Engineer: An arginine sits in a loop, just after a serine and an asparagine, at this site on General secretion pathway protein GspG from unclassified Acidobacteriota. The binder is a nanobody, and both chains are numbered sequentially.

Target: MLRSTPRLILSFFISTALIGCCQLSPTRAKEDVLRQDLKTLRDEIDNYTRDKEKRPTSLQDLVDSGYLRKIPKDPFTGSADTWRIEDADRPISLDETEPGISNVHSGSNRVGTDGTRYSTW

Starting nanobody: EVQLVESGGGQVETGGSLRLSCQASGSSGPIEGYAWFRQRPGKEREFVATIPVEVGSTTYGSSVKGRFTISRDNAKSTVYLQMNSLKPEDTAVYYCYAETPSGNSWGQGTQVTVSS

In silico complex, binder last:
């Protein structure tokens, strides 16, 4: 059994170093969430489309069909109903009247840390 | 925080036109962009149009592209939505939305009803 508690001196030095070294920007954290949400939404749009042989007509279709538990909140708008839907140019088949969703974008026009607007990601 | 007040909603016949206005007020920093969203009966809120204040271009939802035009008047801190060739499926509550560096603001909504 290691009794390493003179070791408290070492803990103090480690704690001090960590405090000064690692602080993530809240904006960068939100950007990571946005990237992950976009990937998830796009992947499930693709999965739904492949399985159903038609595109979803709303993001709610993904939830209703069990592809998502819930529509994630856009981290920059704070809402799940501000996603910008991009419809396909045409329906997948002749017996579909609506094109359906092919892509999704952030509802925010803010400029990100890389100089591009979130709505273009 | 920015306060947004919509106006110009009402009832109009199919094929008609309507112009929505949204006045921004308050002091929370410069507005970076405006958008319009709508919620049709029984549906979730959906994107209609957006306009950045400085750099960027307008973008429209596919169901309104070619019929609706978003514009703004910086001197009046006002954003507009010109709605032409209206259809019954355009019936919805229309919401103004504004972005600032510190947060986002929504208007209370204005009802648009398109009768056949």
């Amino acid at each position: 059994m290691l009794r390493s508690t003179p070791r408290l001196i070492l803990s103090f030095f480690i704690s001090t170093a960590l405090i000064g070294c690692c602080q993530l920007s809240p904006t960068r954290a939100k950007e990571d969430v946005l990237r992950q949400d976009l990937k998830t939404l796009r992947d499930e749009i693709d999965n739904y489309t492949r399985d159903k042989e038609k595109r979803p007509t709303s993001l709610q279709d993904l939830v209703d069909s069990g592809y998502l538990r819930k529509i994630p909140k856009d981290p920059f708008t704070g809402s799940a109903d501000t996603w910008r839907i991009e419809d396909a140019d045409r329906p997948i088949s002749l017996d579909e009247t609506e094109p359906g969703i092919s892509n999704v974008h952030s509802g925010s026009n803010r400029v990100g840390t890389d100089g591009t607007r979130y709505s273009t990601w | 925080e920015v306060q947004l007040v919509e106006s110009g909603g009402g009832q109009v016949e199919t094929g008609g036109s309507l112009r929505l206005s949204c006045q921004a007020s308050g002091s929370s920093g410069p507005i970076e962009g405006y958008a319009w969203f709508r919620q049709r009966p029984g549906k979730e809120r959906e994107f209609v149009a957006t306009i950045p204040v400085e750099v960027g271009s307008t973008t429209y939802g596919s169901s309104v592209k070619g019929r609706f035009t978003i514009s703004r008047d910086n001197a009046k801190s006002t954003v507009y939505l010109q709605m032409n060739s209206l259809k019954p499926e355009d019936t919805a509550v229309y919401y103004c939305y504004a972005e600032t560096p510190s947060g986002n603001s929504w208007g209370q909504g204005t009802q648009v009803t398109v009768s056949s």

How do they meet?

Analyst: All structures and binding outcomes here come from computation, with nothing measured experimentally. That arginine is target R110, and the nanobody's CDR3 hydrogen-bonds to it and its neighbors S108 and N109. The framework meets target D81, T82, R84 and D87.

Engineer: What does E32D/I51Y/S102Y do to the nanobody?

Analyst: It is expected to reduce affinity. Binder E32 in CDR1 grazes target R110, I51 in CDR2 grazes target N109, and S102 in CDR3 has no steady partner. The variant has no reliable placement, and those faint contacts don't explain why.

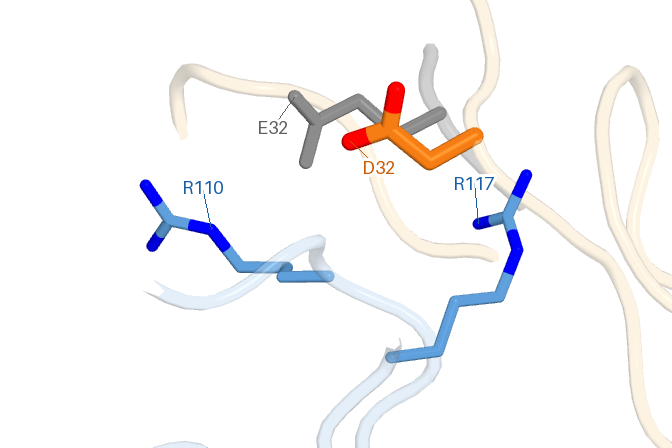
E32D near target R110 and R117, with the old side chain gray, the new one orange and target residues blue. Throughout, dashed lines are the polar contacts of just the one model drawn; the text follows the consensus of the predictions, so the two can differ.

Engineer: And P52I?

Analyst: This substitution is predicted to destabilize the complex. The CDR2 proline lightly touches target N109 and R117. Isoleucine frees the backbone and changes the side chain's shape, but with no trustworthy pose, the cause stays open.

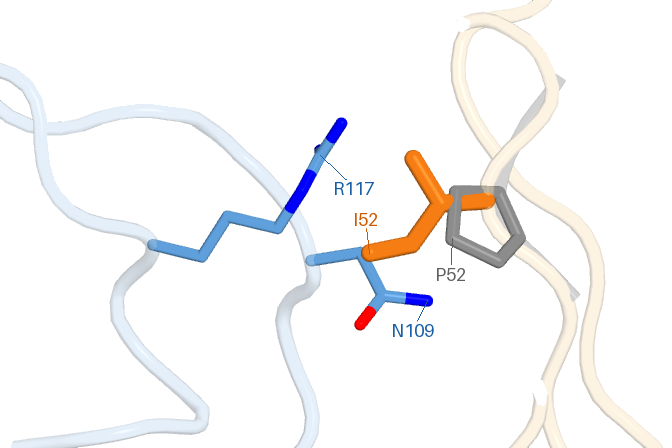
P52I overlaid on the earlier pose, beside target N109 and R117.

Engineer: How about V55I/G56R/G103I?

Analyst: Expect reduced affinity. In CDR2, V55 brushes target R117 and G56 has no lasting contact, while the G103 backbone in CDR3 hydrogen-bonds to target R110. Replacing two glycines may strain the loops, though the uncertain docking cannot confirm that.

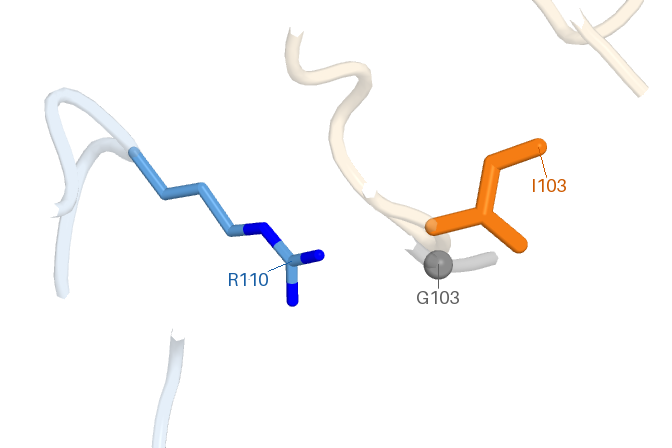
G103I beside target R110.

Engineer: What comes of T50S/G56N/E99Q?

Analyst: A less stable complex is predicted, with no clear binding mode. Binder T50 in CDR2 hydrogen-bonds to target R84 and N109, and E99 in CDR3 to target S108 and the N109 backbone. Losing a methyl and a charge could loosen both anchors, but no single substitution can be blamed.

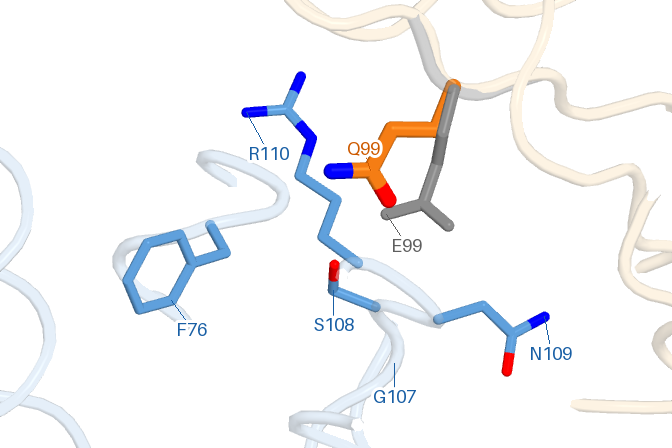
E99Q overlaid on the earlier pose, near target S108, N109 and R110.

Engineer: What about T50M/P101D?

Analyst: The pair is expected to reduce affinity, and its position is unresolved. Methionine lacks the hydroxyl that T50 offers target R84 and N109. Binder P101 only skims target R110, but its ring may help shape CDR3.

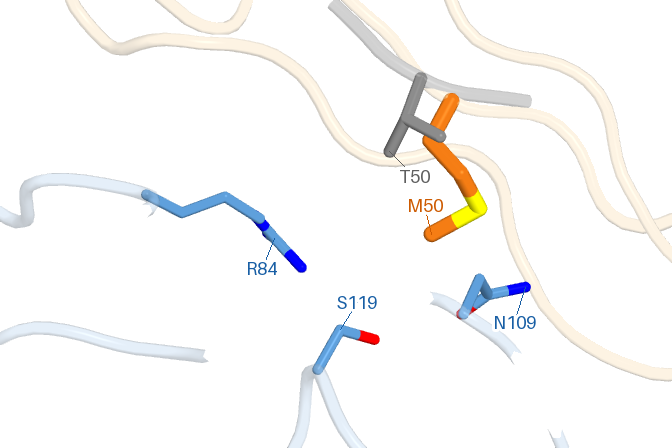
T50M near target R84 and N109.

Engineer: And N104D?

Analyst: It is predicted to destabilize the complex. This CDR3 asparagine hydrogen-bonds to target R110 and the backbone of F76 and T77. No dependable pose emerges for aspartate, whose negative charge may sit poorly near backbone carbonyls.

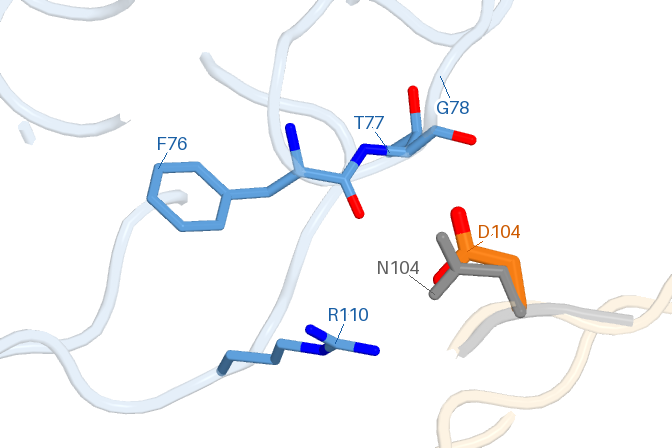
N104D overlaid on the earlier pose, near target F76, T77 and R110.

Engineer: How does Y97R/G103P fare?

Analyst: Affinity is expected to fall, and the docking is uncertain. Binder Y97 in CDR3 lightly meets target T77 and G107. Arginine adds positive charge near an arginine-rich site, while proline could distort the backbone that bonds to target R110 at binder position 103.

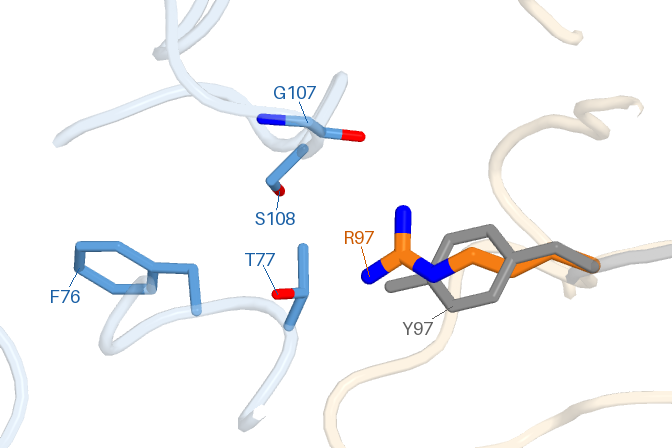
Y97R overlaid on the earlier pose, near target T77 and G107.

Engineer: What about T50Q alone?

Analyst: The prediction is a destabilized complex, without a settled pose. Glutamine can hydrogen-bond but is longer than threonine, suggesting that the space between target R84 and N109 suits a compact side chain.

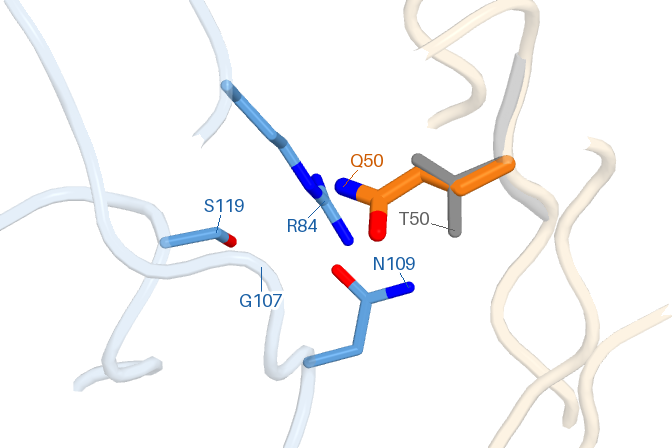
T50Q overlaid on the earlier pose, near target R84 and N109.

Engineer: And E32V/P52I/N104V?

Analyst: This design is expected to enhance affinity greatly and replaces the starting nanobody as the incumbent. Once-faint contacts become packing: binder V32 against target N109 and R110, and I52 against target N109 and R117. V104 trades the asparagine's hydrogen bonds for packing on target T77. The backbone bond to target R110 shifts from binder T100 to P101.

Branched nonpolar groups plausibly suit the carbon portions of these polar side chains. P52I alone fares worse, so any benefit from it depends on its companions.

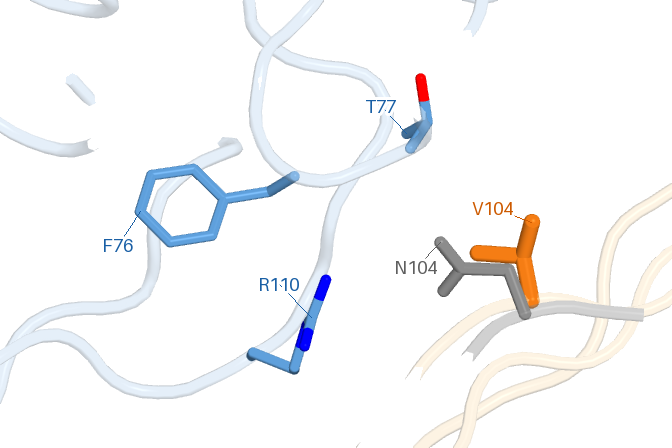
N104V near target F76, T77 and R110.

Engineer: From there, what does E99G do?

Analyst: It is predicted to destabilize the complex severely. In the incumbent, E99 hydrogen-bonds to target S108 and the N109 backbone, packs against S108 and R110, and forms a salt bridge with R110. Glycine removes that side chain, probably explaining why no convincing pose remains.

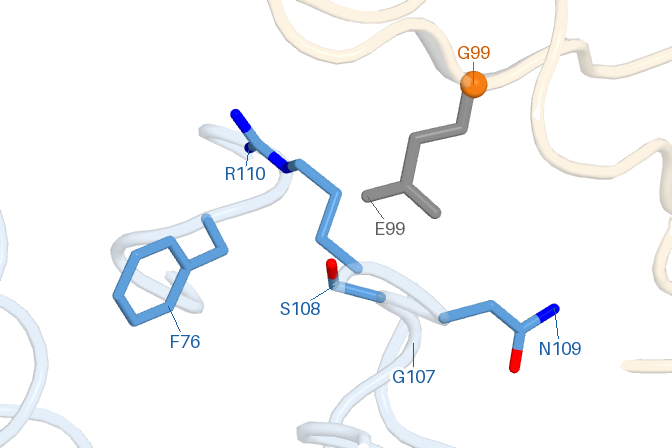
E99G overlaid on the earlier pose, near target S108, N109 and R110.

Engineer: How about V32T/Y97D?

Analyst: A large drop in affinity is expected, with no credible placement. Threonine puts a hydroxyl where valine rests against target N109 and R110. Aspartate replaces a ring near target T77, T82 and G107 with a charge. Either could be costly to bury.

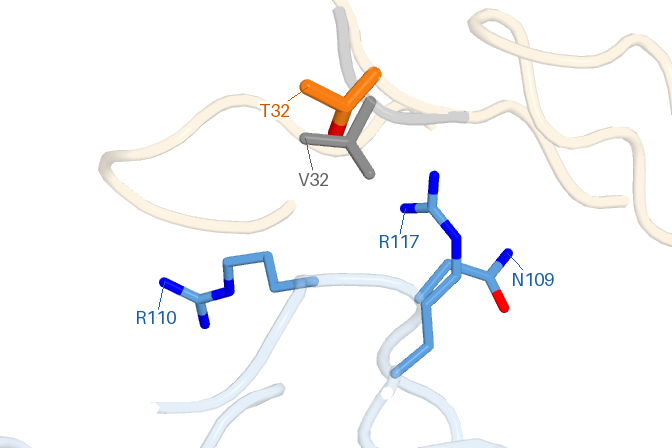
V32T overlaid on the earlier pose, near target N109 and R110.

Engineer: And E54W/T100E/G103Y?

Analyst: The complex is predicted to be far less stable, its geometry unresolved. Tryptophan removes the salt bridge between E54 in CDR2 and target R117. Binder T100 and G103 only graze target R110, but new charge and bulk there could also disturb CDR3.

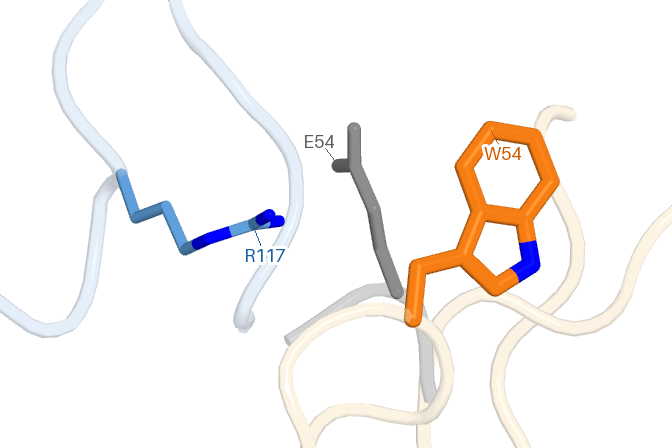
E54W overlaid on the earlier pose, beside target R117.

Engineer: What happens with V32I/V104E?

Analyst: It is expected to reduce affinity sharply, leaving no reliable pose. Isoleucine may crowd target N109 and R110. Glutamate brings charge to where valine lies against target T77, echoing the trouble with N104D.

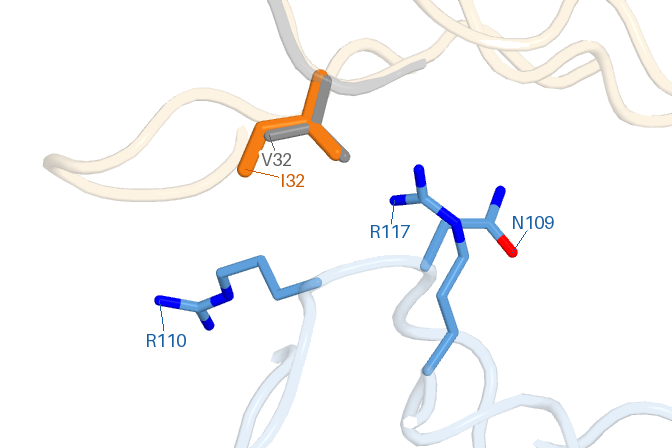
V32I overlaid on the earlier pose, near target N109 and R110.

Engineer: What about G33S/P101L?

Analyst: This pair is predicted to stabilize the complex and becomes the incumbent. In CDR1, where glycine has no steady contact, S33 hydrogen-bonds to target N109 and nestles against it. L101 keeps the backbone bond to target R110. Framework E44 comes close to target D81, a like charge, apparently tolerably. Serine offers the clearer explanation, but neither substitution is tested alone.

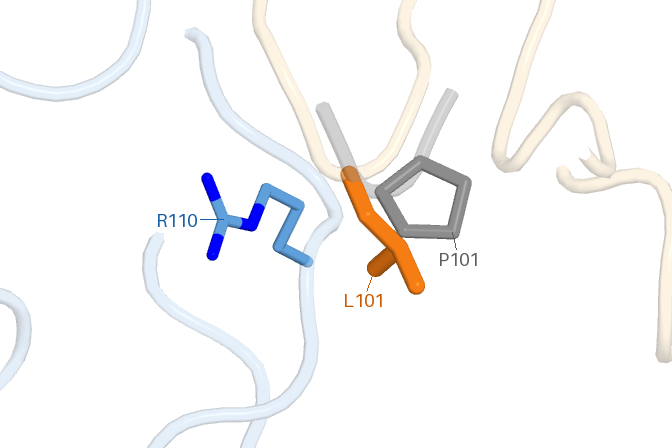
P101L beside target R110.

Engineer: And Y97F/G103L/V104S?

Analyst: Affinity is expected to stay about the same, so the incumbent stands. Binder F97 packs against target T77, S104 swaps packing for a hydrogen bond to that residue's backbone, and L103 newly brushes target R110. Binder E99 regains its salt bridge to R110, but V32 and E99 stop packing there and L101 loses its backbone bond. Gains and losses seem to cancel.

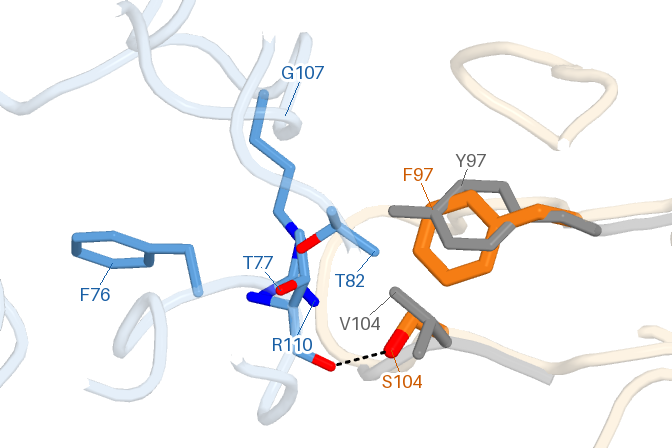
Y97F and V104S near target F76, T77, T82, G107 and R110.

Engineer: What does Y97F do by itself?

Analyst: It is expected to enhance affinity and is carried forward. Tyrosine only skims target T77, T82 and G107, whereas phenylalanine sits against T82. Dropping the hydroxyl probably lets the ring settle closer. The comparison also suggests that G103L/V104S offsets this benefit.

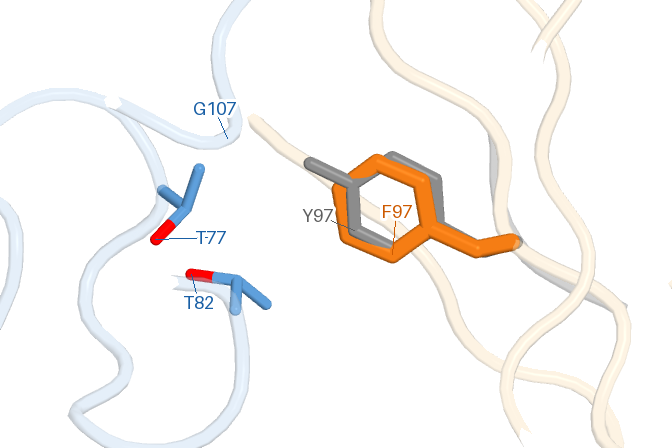
Y97F near target T77, T82 and G107.

Engineer: Which design is best overall?

Analyst: The one carrying E32V/G33S/P52I/Y97F/P101L/N104V, predicted to bind far more strongly than the start, with a confidently modelled interface.

Final nanobody: EVQLVESGGGQVETGGSLRLSCQASGSSGPIVSYAWFRQRPGKEREFVATIIVEVGSTTYGSSVKGRFTISRDNAKSTVYLQMNSLKPEDTAVYYCFAETLSGVSWGQGTQVTVSS

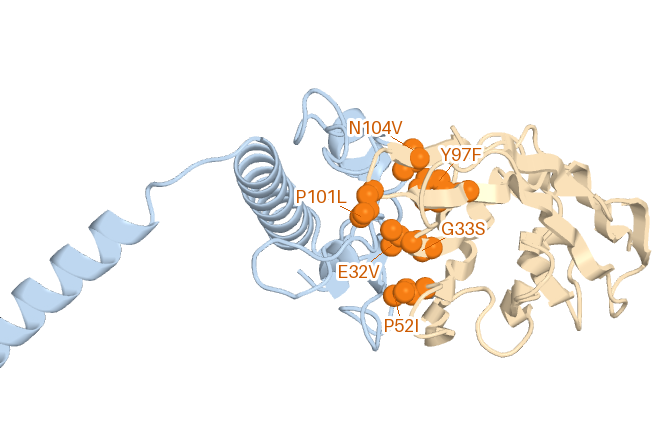
The final complex, with the target pale blue, the binder pale orange and side chains differing from the start as orange spheres.

Engineer: So what does this target want from a binder?

Analyst: The predictions favor polar anchors surrounded by snug nonpolar packing. At target S108, N109 and R110, they favor binder glutamate at 99, compact hydroxyl side chains at 33 and 50, valine at 32 and a CDR3 backbone hydrogen bond. Target R117 is met by isoleucine at 52 and glutamate at 54, and target T77 by valine at 104. Binder F97 joins framework F37 and W106 around target T82, while framework R45, F47 and S62 meet target D81, R84 and D87 respectively.

They disfavor removing the side chain at binder 99, lengthening it at 50, or placing an acid at 104. Charge at 97 and loss of the acid at 54 also look risky, though that evidence comes only from combined substitutions.